Biochemist: What surface does this 87-residue minibinder cover on Clostridium diamine acetyltransferase 1?

The target is: MGYIETKIKGLKFKETTEEDIPVILEFIKKIAVYEKMLDQVVATKETLKKSIFQNNRAHALLVEFNDKVIGYIIYFFNFSTFIGKAGLYLEDIYIDPEYRGNGIGKEAFATLVHIAKAEKCERMEWVCLDWNEPSLNFYESIGAKQMNQWIIHRLDKEAIQKIDKYGL

The starting binder is: QSYGDYKKFFDEVFKIADEILKEDKENGGKKSSEELGKEFLEQIEELVKDYPFMQKLYDKLAQKSTFEDVLNFFRMNVRRFLTSSHF

Structural biologist: It covers the target's aromatic W131 and Y34, acidic E35, E91 and D92, and a loop bearing P97 and R100. All structures and binding effects here are computed, not measured.

Biochemist: The first step is N77R+R79F+R80M. Binder N77 hydrogen-bonds to target W131, while the arginines form salt bridges with target E35, E91 and D92. Does binding get worse or better?

Structural biologist: Far worse, by prediction. No reliable bound arrangement emerges. Removing positive charges that face acidic residues is a plausible cause, but the three substitutions can't be separated.

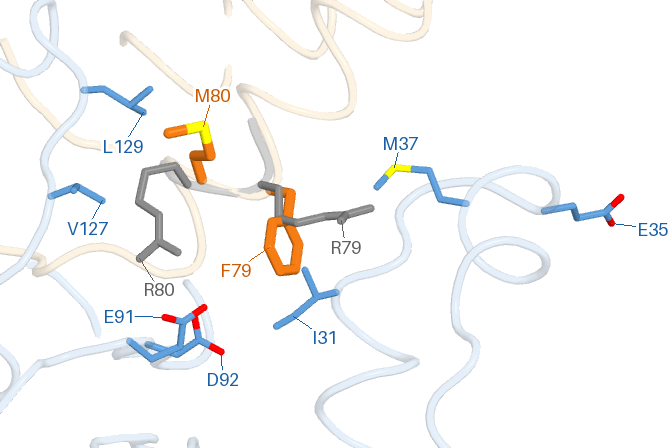
R80M and R79F near target E35, E91 and D92, with old side chains gray, new ones orange and target residues blue. Each close-up shows one of several predicted models, with close polar atoms joined by dashes; the text counts only contacts that most of the models share.

Biochemist: Binder F81 rests against target W131. Does F81M compromise recognition?

Structural biologist: Yes, predicted recognition suffers. Methionine still touches that tryptophan, but contacts with target P97, Y34 and R100 are lost elsewhere. A flat, rigid ring probably fits better than a flexible chain.

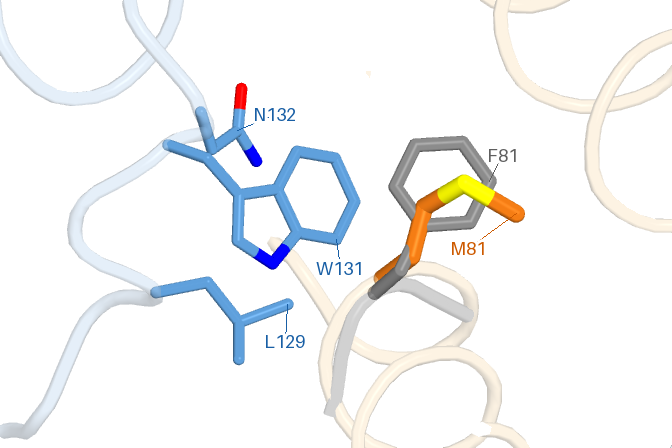
F81M beside target L129, W131 and N132.

Biochemist: Binder Y6 lies against target W131 and P134, and binder S84's backbone hydrogen-bonds to target R100. Would you expect Y6M+S84A to destabilise the complex?

Structural biologist: Yes, the modelled complex is less stable. Methionine keeps both partners and alanine makes a backbone bond to target I93, but a hydrogen bond to target Y139 disappears. Either substitution could be responsible.

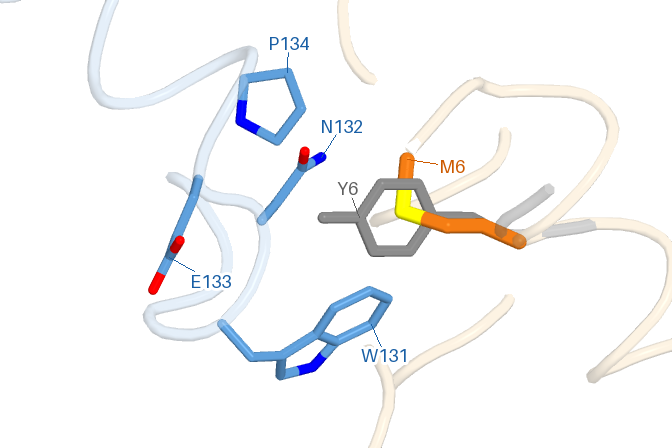
Y6M beside target W131 and P134.

Biochemist: Binder M54 and F81 both touch target W131. What happens to affinity with M54F+F81V?

Structural biologist: Predicted affinity falls sharply, and the binder can't be placed with confidence. Enlarging one side chain while shrinking another may distort the pocket around the tryptophan.

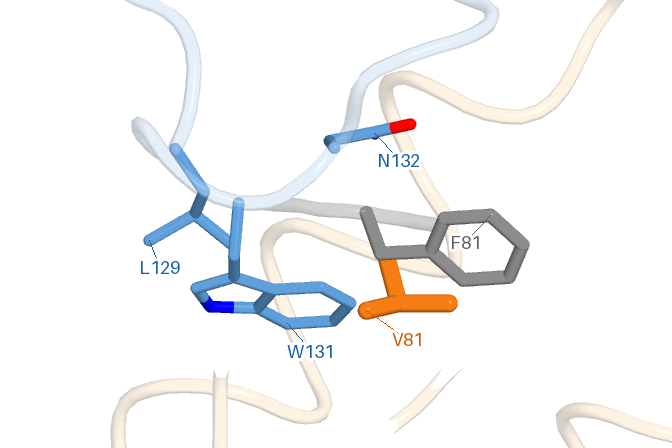
F81V near target W131 and N132.

Biochemist: Binder K56 touches target D130 and W131, binder L82 meets target Y34 and R100, and binder F87 meets target R100, G101 and P134. Does K56N+L82A+F87Y improve or spoil binding?

Structural biologist: It is predicted to spoil it badly. Disturbing three patches together may be too much, though there is no dependable structure to inspect. The starting design remains the running best.

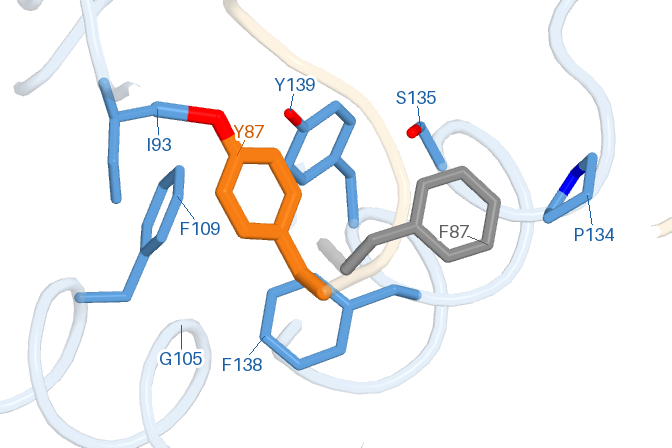
F87Y among target P134, F138 and Y139.

Biochemist: Binder Y3 touches target P97 and R100, binder K7 touches target P97, and binder N72 has no lasting contact. Is binding worse or better with Y3F+K7L+N72Y?

Structural biologist: Better, by prediction, and this becomes the running best. Phenylalanine keeps the old partners, leucine adds target Y34, and the new tyrosine has no steady partner. Binder M76 also gains target M37. Leucine plausibly suits the nonpolar tyrosine and proline rings better than charged lysine, though its effect isn't isolated.

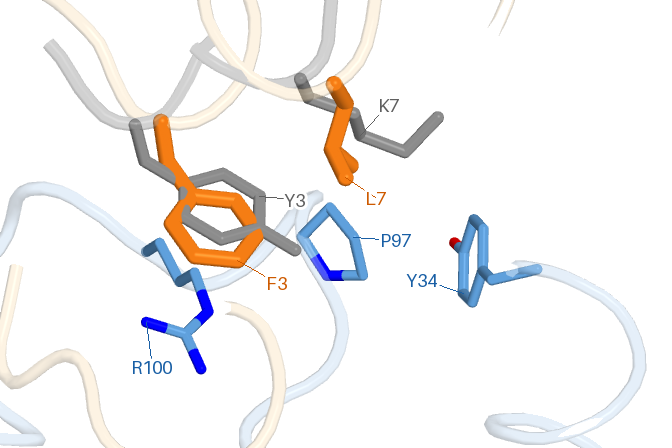
Y3F and K7L with target Y34, P97 and R100.

Biochemist: Binder R79 forms a salt bridge with target E35. Does R79Y compromise recognition?

Structural biologist: No, computed recognition improves, so it is carried forward. Tyrosine lies against target I31 and E35 and bonds to the latter through its backbone. Added nonpolar contact may outweigh the lost charge pair.

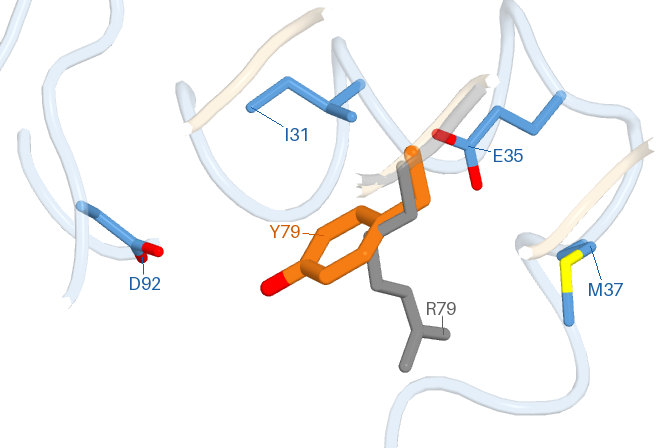
R79Y beside target I31 and E35.

Biochemist: Next, R75Q+Y79R replaces that tyrosine along with binder R75, which touches target M37 and hydrogen-bonds to target E35's backbone. Would you expect a destabilised complex?

Structural biologist: No, it is predicted to be stabilised, giving a new running best. Glutamine bonds to the backbones of target E35 and K36 while still touching target M37, and the restored arginine regains its salt bridge. Only R75Q distinguishes this design from the one two steps back, so glutamine earns credit. Its neutral amide may sit more comfortably beside the target's positive K36.

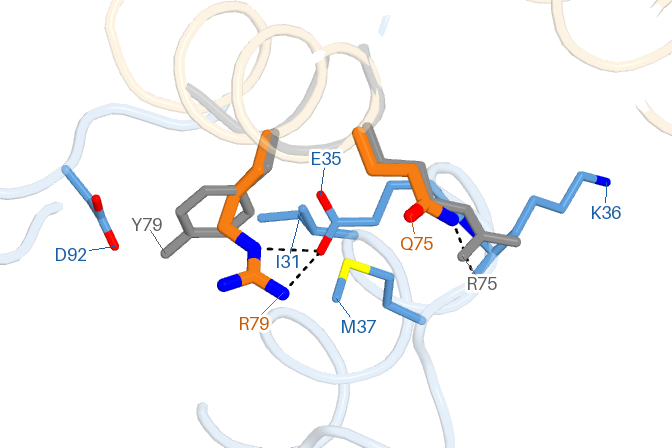
R75Q and Y79R with target E35, K36 and M37.

Biochemist: Binder R80 pairs with target E91 and D92 and touches target L129. What does R80K do to affinity?

Structural biologist: Predicted affinity holds about steady, and the running best keeps arginine. Lysine touches target V127 and L129 without either salt bridge, suggesting those bridges aren't essential.

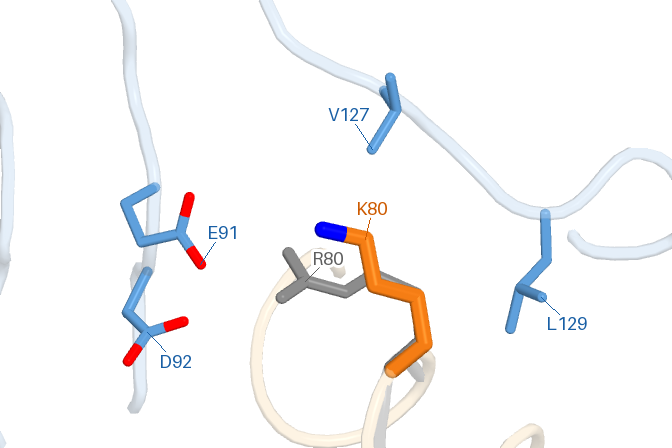
R80K among target E91, D92, V127 and L129.

Biochemist: Binder Q1 grazes target P134, and binder S85 hydrogen-bonds to target R100 and N132. Does Q1S+S85P tend to improve or spoil binding?

Structural biologist: It spoils predicted binding severely. The new serine still only grazes the target, while proline trades the old bonds for contacts with target I93, G105 and S135. Lacking a hydroxyl and a backbone NH, rigid proline probably reshapes the binder's tail, though it isn't tested alone.

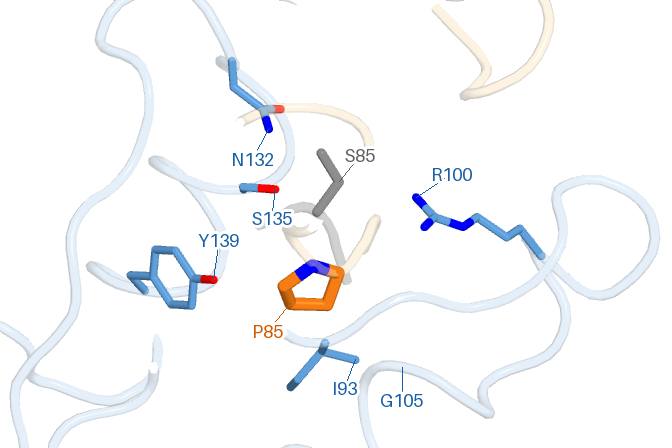
S85P near target I93, R100, N132 and S135.

Biochemist: Binder L7 and F10 together cover target Y34, P97 and W131, and binder N77 bonds to that tryptophan. Does L7M+F10P+N77S make binding worse or better?

Structural biologist: Worse, in the prediction. Methionine and serine only brush the target, and proline has no stable contact. All three lose packing, and proline may also disrupt the first helix.

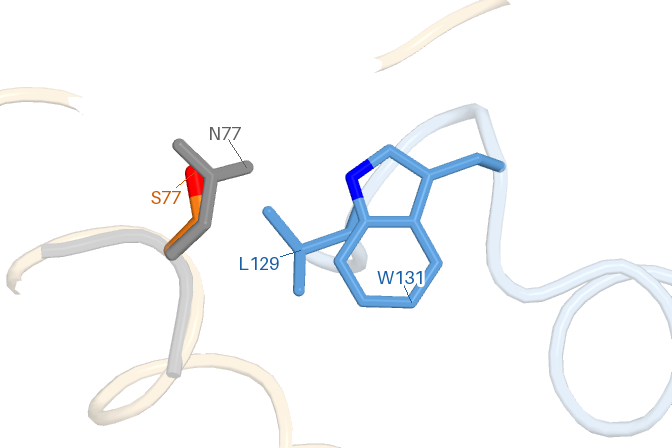
N77S beside target L129 and W131.

Biochemist: Binder F10 spans target Y34 and W131, and binder M54 touches the latter. Does F10Y+M54I compromise recognition?

Structural biologist: Yes, modelled recognition is heavily compromised. Both new residues touch target W131, but binder F81 no longer does, and position 10 loses target Y34. An added hydroxyl or a branched side chain may crowd this cluster.

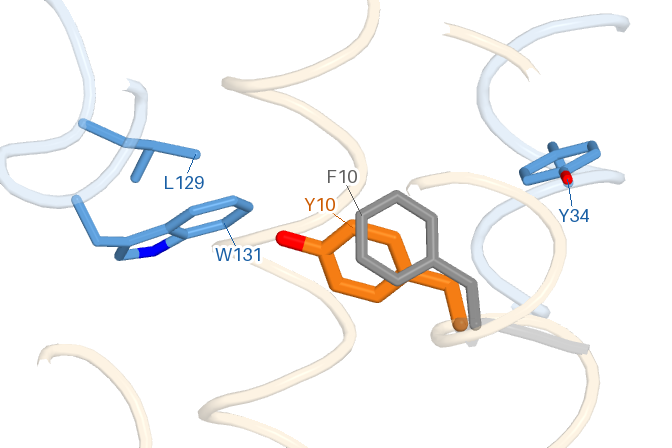
F10Y with target Y34 and W131.

Biochemist: Binder D11 hydrogen-bonds to target Y34, and binder F81 sits against target W131 and N132. Would D11L+F81R destabilise the complex?

Structural biologist: Yes, a large destabilisation is expected. Leucine loses the contact. Arginine keeps the ring's partners but brings positive charge near target R100. Both the missing bond and the repulsion could contribute.

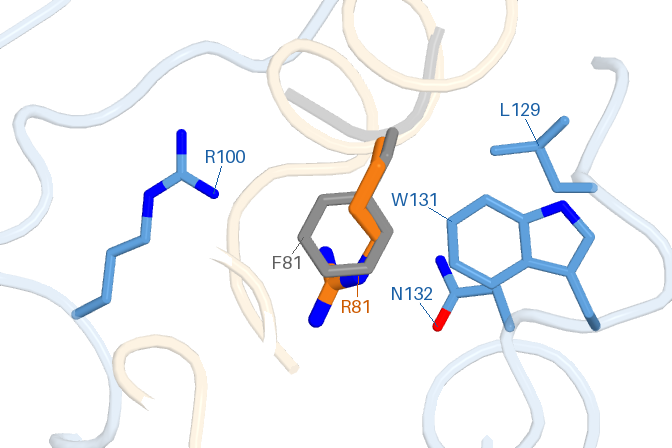
F81R near target R100, W131 and N132.

Biochemist: Binder F14 touches target E35 and K36, while binder K60 and R80 supply salt bridges to target D130, E91 and D92. What happens to affinity with F14T+K60A+R80Q?

Structural biologist: Computed affinity falls steeply. Threonine retains only target K36, alanine loses contact, and glutamine meets target V127 and L129. Since lysine manages at position 80 without bridges, the cost may lie in losing charge altogether, or in the other substitutions.

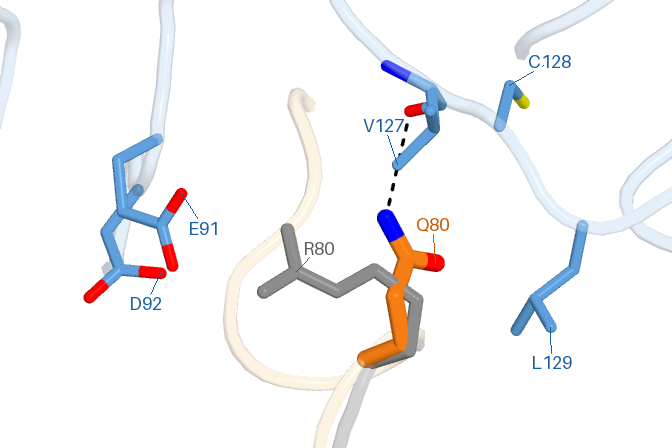
R80Q among target E91, D92, V127 and L129.

Biochemist: Binder Q75 bonds to the backbone of target E35 and K36, binder R79 pairs with target E35, and binder S84's backbone bonds to target Y139. Does Q75R+R79K+S84G improve or spoil binding?

Structural biologist: It is predicted to spoil it. Arginine misses the bond to target K36, and lysine touches target E35 without a salt bridge. Those losses may explain it, although glycine, which keeps its bond, could also loosen the tail.

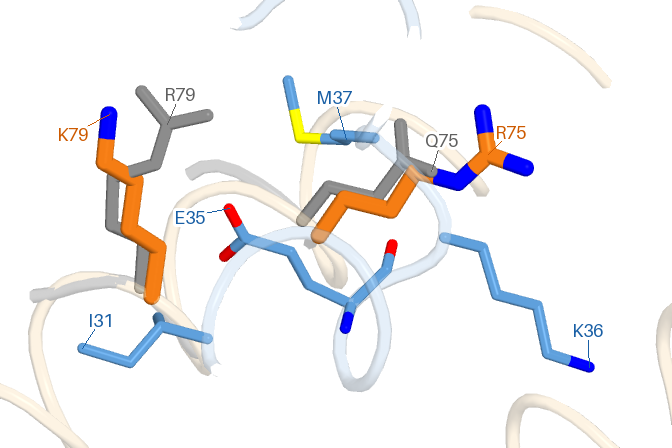
Q75R and R79K beside target E35, K36 and M37.

Biochemist: L7M+Q75R changes that same glutamine, plus the leucine against target Y34 and P97. Is binding worse or better?

Structural biologist: Far worse, as modelled. Methionine touches target Y34 but loses the backbone bond to it and the contact with target P97. Arginine again lacks the bond to target K36. These losses probably matter, but the contacts don't explain why the drop exceeds the previous step's.

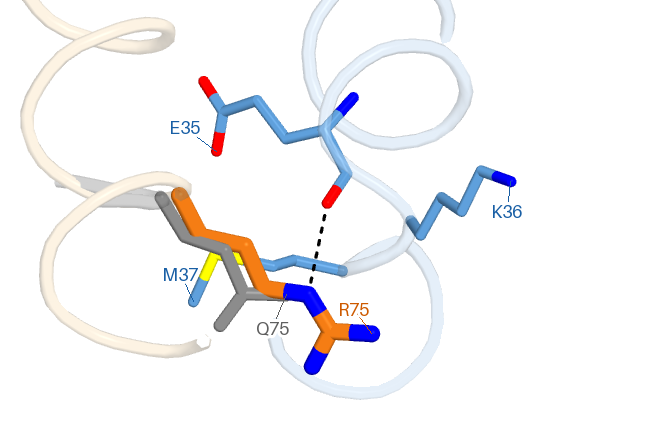
Q75R with target E35, K36 and M37.

Biochemist: Which design is best overall?

Structural biologist: The one carrying Y3F+K7L+N72Y+R75Q, with position 79 back at arginine. It is predicted to bind far better than the start, with a confidently modelled interface.

Its sequence is: QSFGDYLKFFDEVFKIADEILKEDKENGGKKSSEELGKEFLEQIEELVKDYPFMQKLYDKLAQKSTFEDVLYFFQMNVRRFLTSSHF

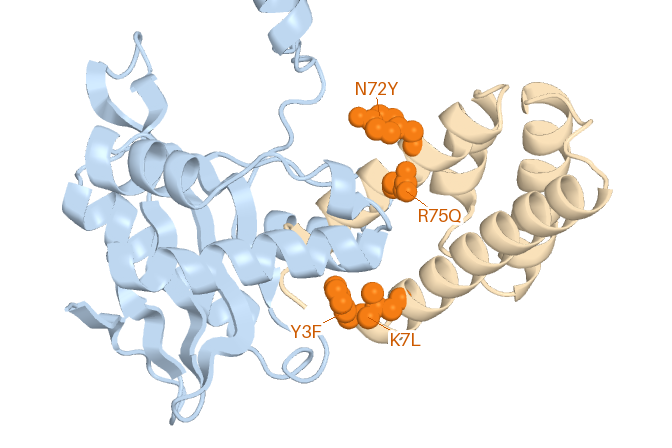
The whole final complex, with the target pale blue, the binder pale orange and side chains that differ from the start as orange spheres.

Biochemist: So what does this target want from a binder?

Structural biologist: The predictions favor a largely nonpolar pocket around target W131, built from binder Y6, F10, M54, L57 and F81, with a hydrogen bond from binder N77. At position 81, phenylalanine beats methionine. Over target Y34 and P97, they favor hydrophobic side chains at binder positions 3, 7, 78 and 82, with binder D11 bonding to the tyrosine.

Beside target E35 and K36, neutral glutamine is preferred to arginine at binder position 75. Position 79 accepts arginine or tyrosine, with tyrosine ahead in the only direct comparison and untested alongside that glutamine. Position 80 takes arginine or lysine, and the binder's T83, S84 and S85 supply hydrogen bonds leading into and along the tail.

The predictions discourage proline in the first helix or tail, reshaping the tryptophan pocket, placing positive charge at binder position 81, and stripping it from residues facing the target's acids. Those warnings come from combined substitutions, so the blame on any one is less certain.